# Mutations in a minibinder designed against PhoU

The target was the phosphate-specific transport system accessory protein PhoU from Chloroflexota.

Target sequence: MLARAVLNKELAAMQDDLLRMSSLVQTAVERAMQAFLALDSEIAEQVISDDAEINRLRFAVEDVCLLTLATQQPAARDLRVVLATINIASELERMGDHATGIAKLAMRVQDDRLAPFPPGLQQMGDLGITMLRRVMNAFLARDAQQAYGVADDDEIMDAQYQAVFHKLVAQLRADKLTTDYVLALLFAAHNLERIGDRIVNICERVIFASSGQLKELDEGERNL

Starting binder: MSFIKKFAKLLLTDDEKRVLRGIIYLFKNPSPEVLKKYGFTKEEARKIGDIFEKAYKKRSKED

In silico complex, binder last:
Amino acid sequence: MLARAVLNKELAAMQDDLLRMSSLVQTAVERAMQAFLALDSEIAEQVISDDAEINRLRFAVEDVCLLTLATQQPAARDLRVVLATINIASELERMGDHATGIAKLAMRVQDDRLAPFPPGLQQMGDLGITMLRRVMNAFLARDAQQAYGVADDDEIMDAQYQAVFHKLVAQLRADKLTTDYVLALLFAAHNLERIGDRIVNICERVIFASSGQLKELDEGERNL
Amino acid sequence: MSFIKKFAKLLLTDDEKRVLRGIIYLFKNPSPEVLKKYGFTKEEARKIGDIFEKAYKKRSKED
């Protein structure tokens, strides 16, 4: 009973740290999009600066996971949760990197009189935040069915990416947009599509933690 | 003007280089599916590839 109480406390602690990482990543994506939309270097610099805390939390989560493995010898379902937690923390850090990538793009565009970017880009950002929130809830609930549902939403992300790319290429063909503007939008859309891919990887880890099966769910990067 | 803003304007990251190389390849070697998707002739697709290749070359140097 006492040994189980220690394990439960450590499992709760690593879940709390993952939720904090997820909250920081959601904020980073939201603010990166805001910075990109407004071409606001100050918000962009804040996103870049705040990424250090996401990185620190990944190491903190890994440390707790390693301690738990070394001292509690978790078995079966608890072992799968610890292993999934390590991988989810890595995916959250990579998503933070992608948000930083978008923020850096906002700092590279200097003429704020360029045409507004496609609304599909904002929709991709909003979808990524929603998908992340839902997959973290699925992890907390050990809900494989919710994780499958979140992974299905990545098909929407992929379709939105393709639509943004198609429109930008058409506008470049029509000489309506500068190459620098097209590149900024393409790279922002690419970072958002990669965020969707990271979330699908998290879905795979949720399914693993709940059922013991590791399934490949990522089908979304095939068409430009 | 910050160092980060000035530096980012001049150079592509390694990930951005990878993305552009893929796009250049896609439009310089257009499949029938790509031509149909964009409504391009082979020549039009190659012109798009050339535009991205020129942008890649301009922004790939470290000088």

None of these binders was made or assayed, so all structures and effects on binding are predictions.

## Design 1: I23D+Y38L+F40L

I23D+Y38L+F40L was predicted to be very harmful, and the starting binder remained the current lead. Binder I23 had rested against the target's F165 and L186, Y38 against F165, H166 and V169, and F40 against V169 and R173. The mutant could not be placed reliably on the target. Aspartate is costly to bury among nonpolar groups, a plausible cause, although the loss of the aromatic rings may have contributed.

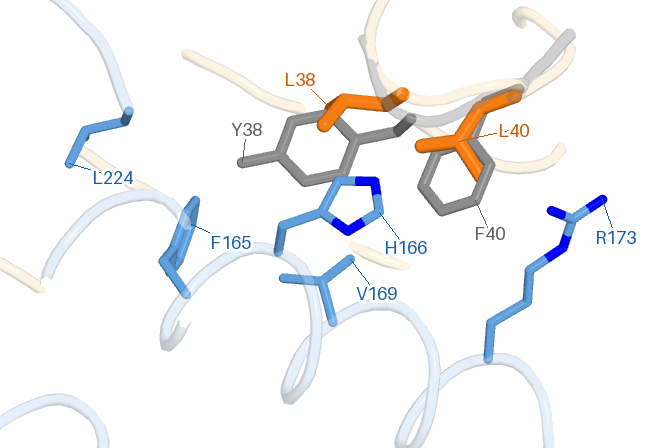
Y38L+F40L overlaid on the earlier pose near target F165, H166, V169 and R173, with old side chains gray, new ones orange and target residues blue. The close-ups each come from a single predicted structure, whose polar contacts are dashed; only those that persist from model to model count as bonds in the text.

## Design 2: Y38F+R59Y

The predicted effect of Y38F+R59Y was positive, making this the current lead. In binder helix 3, F38 kept the tyrosine's contacts with target F165, H166 and V169. In helix 4, R59 had formed a salt bridge with target D180 and touched L183, whereas Y59 lay against D180 and hydrogen-bonded to it. The larger change in contacts suggested that position 59 supplied the gain, but neither mutation was examined alone.

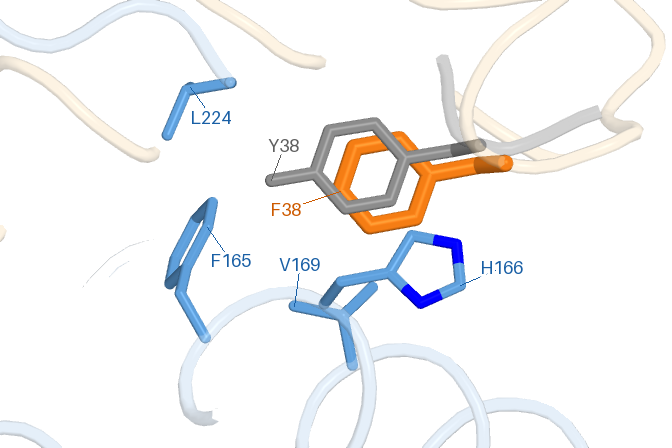
Y38F beside target F165, H166, V169 and L224.

## Design 3: L20K+K37R

L20K+K37R was predicted to be severely harmful. Binder L20, in helix 2, had touched target L183, while K37 had leaned on H166 and made a backbone hydrogen bond with it. No trustworthy binding arrangement emerged for the mutant. K37R preserved the charge, so the likelier cause was the lysine introduced at a hydrophobic contact.

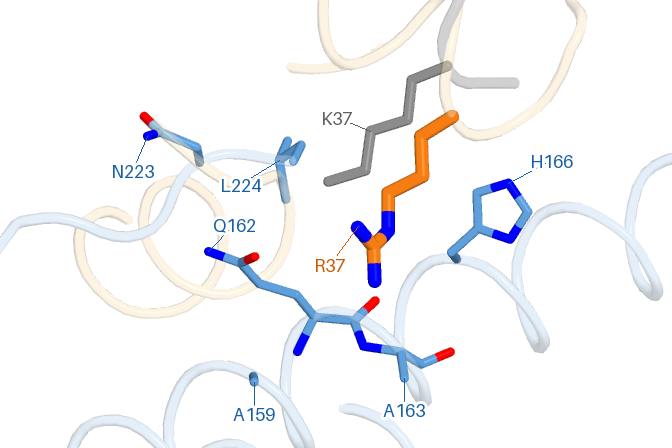
K37R overlaid on the earlier pose near target Q162, H166, N223 and L224.

## Design 4: F38Y+F40L

F38Y+F40L was predicted to be helpful, and the current lead now carried F40L+R59Y relative to the start. The restored Y38 kept its ring contacts and added a hydrogen bond to the backbone of target L224, which a phenylalanine side chain cannot make. In the adjoining loop, L40 met target V169 and R173 as F40 had. F40L had also been in design 1, so it was evidently not disruptive in every setting.

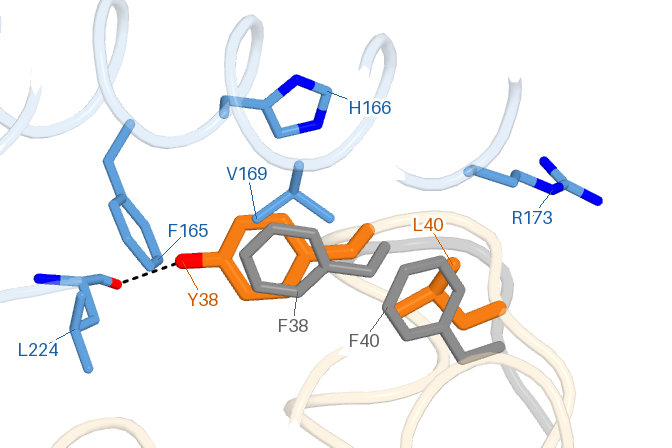
F38Y+F40L with target F165, H166, V169, R173 and L224.

## Design 5: D15T+F52M

For D15T+F52M, the predicted effect was negative. Binder D15 had hydrogen-bonded to target H190 and formed a salt bridge with R194; the shorter, neutral threonine held no lasting contact. In helix 4, F52 had touched target L172 and V182, whereas the flexible M52 reached V182 and L186. Losing either the charge pair or the rigid ring could have explained the decline.

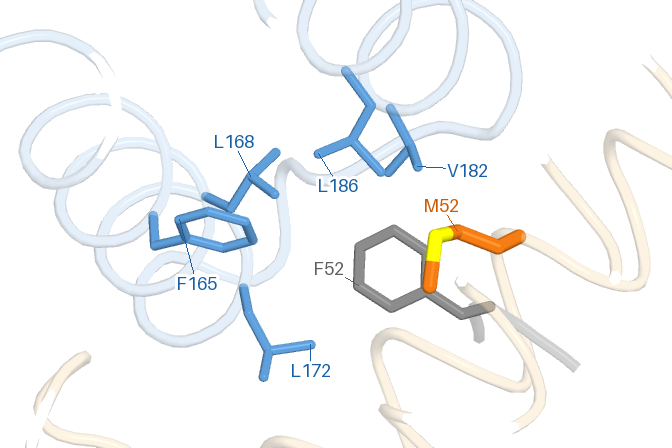
F52M among target F165, L168, L172, V182 and L186.

## Design 6: D15F+E44L

D15F+E44L was predicted to be strongly harmful. Binder F15 spread over target H98, H190, N191 and R194, but gave up the aspartate's hydrogen bond and salt bridge. L44 still touched target R173 but could not pair with its charge as E44 had. Nonpolar contact appeared to be a poor substitute for acidic groups facing these arginines.

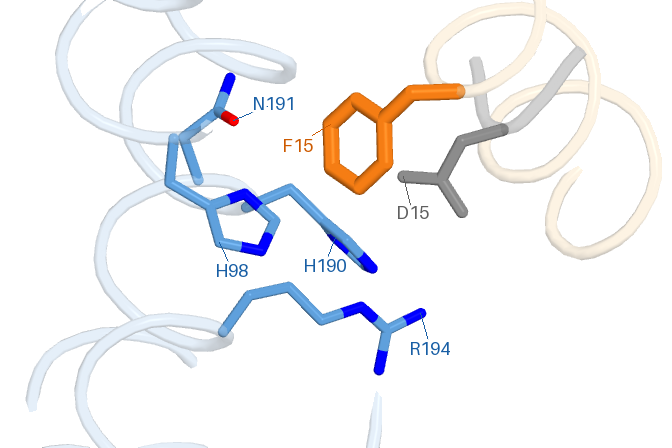
D15F beside target H98, H190, N191 and R194.

## Design 7: E16I+A55V

The predicted effect of E16I+A55V was negative. Binder E16 had paired with target R108 and touched F187, while I16 met F187 and H190 without a salt bridge. A55 had touched only target L183; the bulkier V55 also reached T179 and V182. The binder shifted, and its D15 lost the bonds to H190 and R194, possibly because of the missing anchor at 16 or the extra volume at 55.

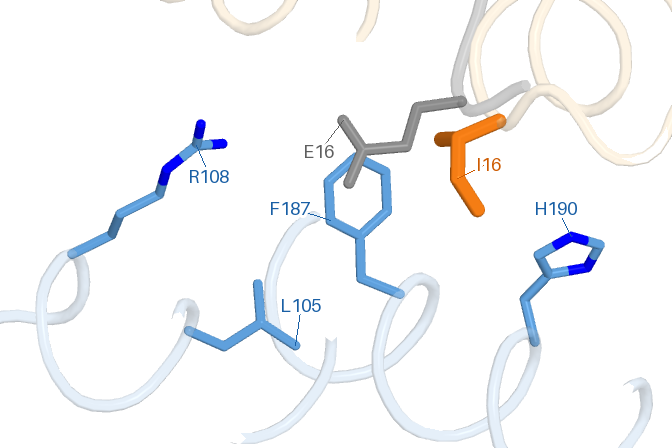
E16I with target L105, R108, F187 and H190.

## Design 8: F52L+Y59R

F52L+Y59R was predicted to be very harmful. Binder L52 only grazed target L172 and V182, against which the phenylalanine had rested. R59 recovered its salt bridge with target D180 but lacked the tyrosine's contact with L183. Thinner hydrophobic packing along helix 4 probably outweighed the restored charge pair.

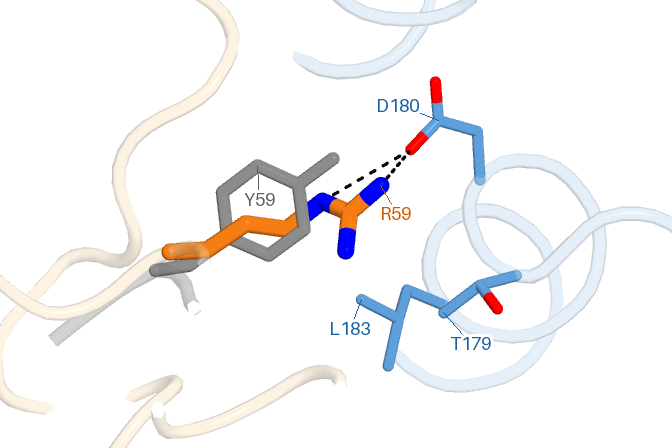
Y59R near target T179, D180 and L183.

## Design 9: K5P+L40F+Y59H

K5P+L40F+Y59H had a negative predicted effect. Neither residue at binder position 5 engaged the target persistently, although proline could have disturbed helix 1. F40 touched target V169 and R173 as leucine had, but neighbouring G39 lost its backbone hydrogen bond to R173. H59 kept a hydrogen bond to target D180 while losing contact with L183. No single cause stood out.

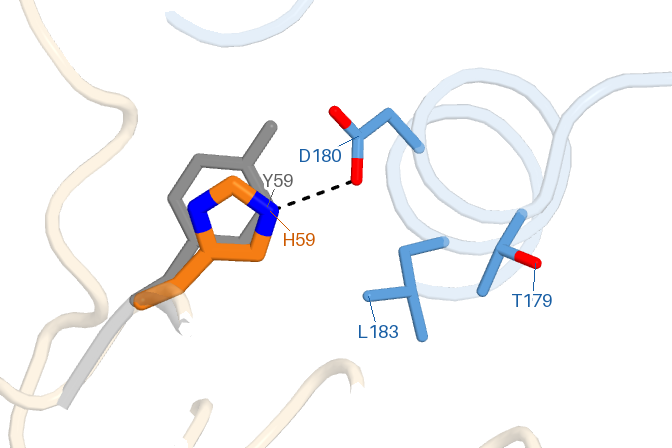
Y59H near target T179, D180 and L183.

## Design 10: I23L+K37D+Y38F

I23L+K37D+Y38F was predicted to be harmful. Binder I23 had reached target F165, L186 and L224, but L23 retained only F165, suggesting that side-chain shape mattered. D37 exchanged the lysine's hydrogen bond to target Q162 for further contact with H166. F38 kept its ring contacts but lost the hydrogen bond to L224.

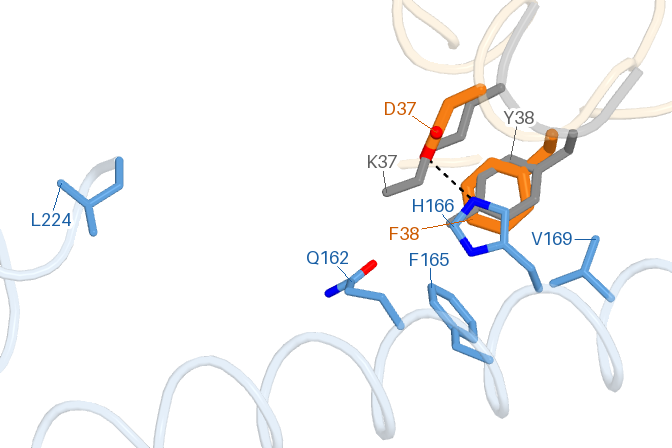
Y38F+K37D with target Q162, F165, H166, V169 and L224.

## Design 11: K9R+L26K+I51K

The predicted effect of K9R+L26K+I51K was positive, and all three mutations joined F40L+R59Y in the current lead. Binder position 9 had no consistent target contact before or after. In helix 2, L26 had touched target L224, and K26 hydrogen-bonded to its backbone instead. In helix 4, K51 preserved the isoleucine's contact with target L172, adding a hydrogen bond to that residue's backbone and a salt bridge with D175.

Lysine probably suited position 51 because its hydrocarbon stem can cover a leucine while its amine reaches polar partners. Elsewhere, binder K58 gained a salt bridge with target D180, and D15 lost its own with R194.

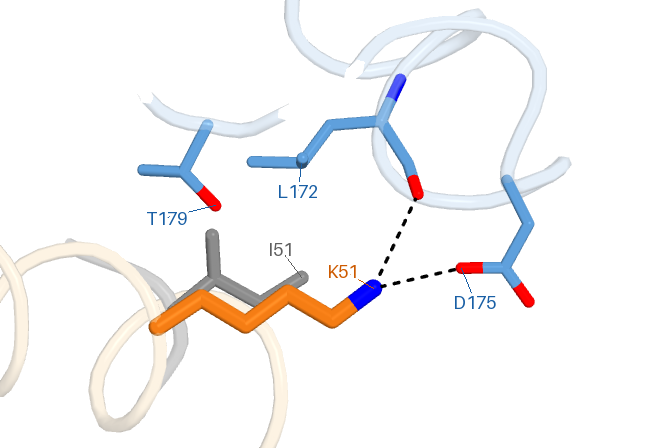
I51K beside target L172, D175 and T179.

## Design 12: K37D+E44D

K37D+E44D was predicted to be harmful. Binder D37 hardly reached target H166, losing the backbone hydrogen bond made by K37. D44 retained the glutamate's salt bridge with target R173, though the shorter side chain may have constrained the fit. Binder K26 also lost its hydrogen bond to target L224.

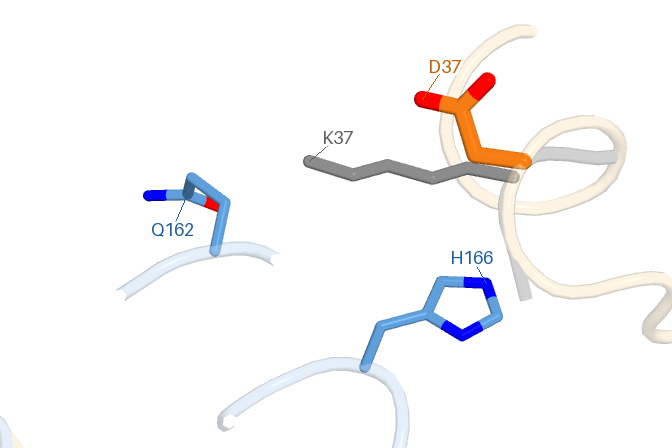
K37D near target Q162 and H166.

## Design 13: Y38F+I48V

With Y38F+I48V, the predicted effect was negative. Binder F38 touched the same target residues as Y38, namely F165, H166 and V169. In helix 4, I48 had rested on target R173, whereas V48 only brushed V169, L172 and R173. Valine, one carbon smaller, may have left this site underfilled.

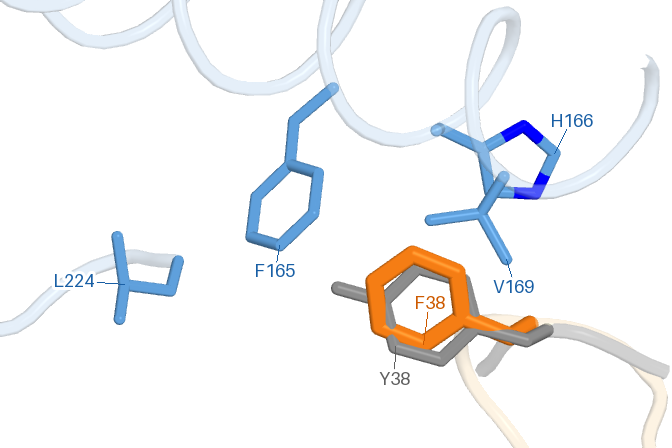
Y38F with target F165, H166, V169 and L224.

## Design 14: V19I+Y38F

V19I+Y38F was also predicted to be harmful. Binder I19 met target F187 and H190 as valine had, and F38 kept the tyrosine's partners, so these contacts did not explain the result. Nearby, binder L20 lost contact with F187, and I23 and K26 with L224, hinting that helix 2 sat less well.

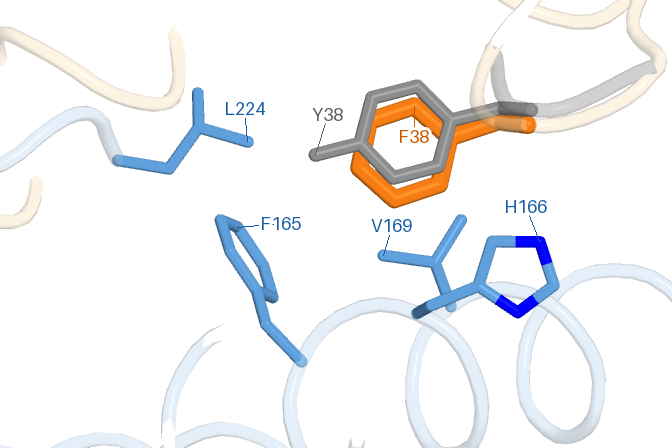
Y38F beside target F165, H166, V169 and L224.

## Design 15: D14P+L20V

D14P+L20V was predicted to be harmless but brought no gain, so the current lead was kept. Binder position 14 made no sustained target contact with either residue, and lay near the start of helix 2, where proline is often tolerated. V20 lost the leucine's contact with target L183 but kept F187. Together with design 3, this suggested that nonpolar character mattered more than size at position 20.

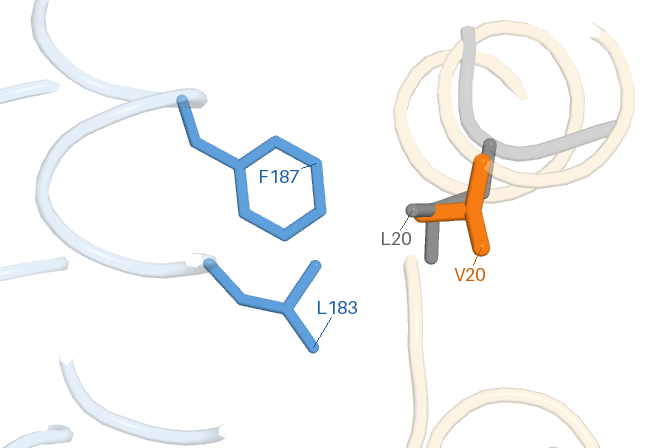
L20V next to target L183 and F187.

## Design 16: Y38F+E44D+I48V

The predicted effect of Y38F+E44D+I48V was strongly negative. Binder F38 kept the tyrosine's contacts and also touched target L224, D44 still paired with R173, and V48 met V169 in place of R173. Binder G39 lost its backbone hydrogen bond to R173. This design differed from design 13 only by E44D, so shortening the acid appeared costly in this background despite the surviving salt bridge.

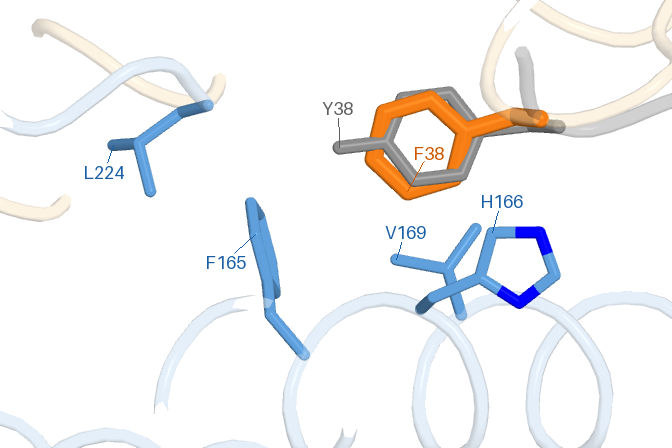
Y38F among target F165, H166, V169 and L224.

## The resulting binder and the target's preferences

Design 11, carrying K9R+L26K+F40L+I51K+R59Y, was the best overall. It was predicted to be a large improvement on the start, and its interface was modelled with confidence.

Final binder: MSFIKKFARLLLTDDEKRVLRGIIYKFKNPSPEVLKKYGLTKEEARKIGDKFEKAYKKYSKED

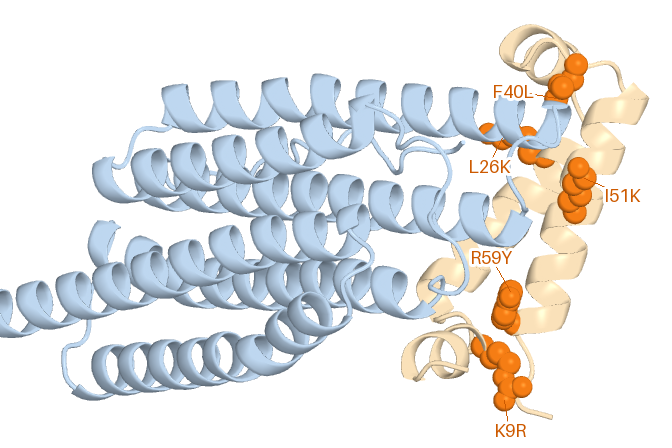
The whole final complex, with the target pale blue, the binder pale orange and side chains that differ from the start as orange spheres.

Because mutations were made in combination, preferences at single positions remained inferences. The predictions favored nonpolar binder residues over the target's F165, V169, L172, V182, L183, L186 and F187: valine at 19, leucine or valine at 20, isoleucine at 23 and phenylalanine at 27 and 52. An aromatic ring suited position 38, with tyrosine preferred on balance, although phenylalanine had appeared in one improved design.

Around this core, the predictions favored acids facing the target's basic residues, with binder D15 at H190 and near R194, E16 at R108 and E44 at R173. The latter arginine was also flanked by binder L40 and I48. Long polar side chains suited the edges, where binder K26 met the target's L224 backbone, K51 met L172 and D175, and Y59 met D180.

The changes to avoid, by these predictions, were charges at binder positions 20 or 23, removal of the acids at 15, 16 or 44, aspartate at 37, and smaller side chains at 44, 48 or 52.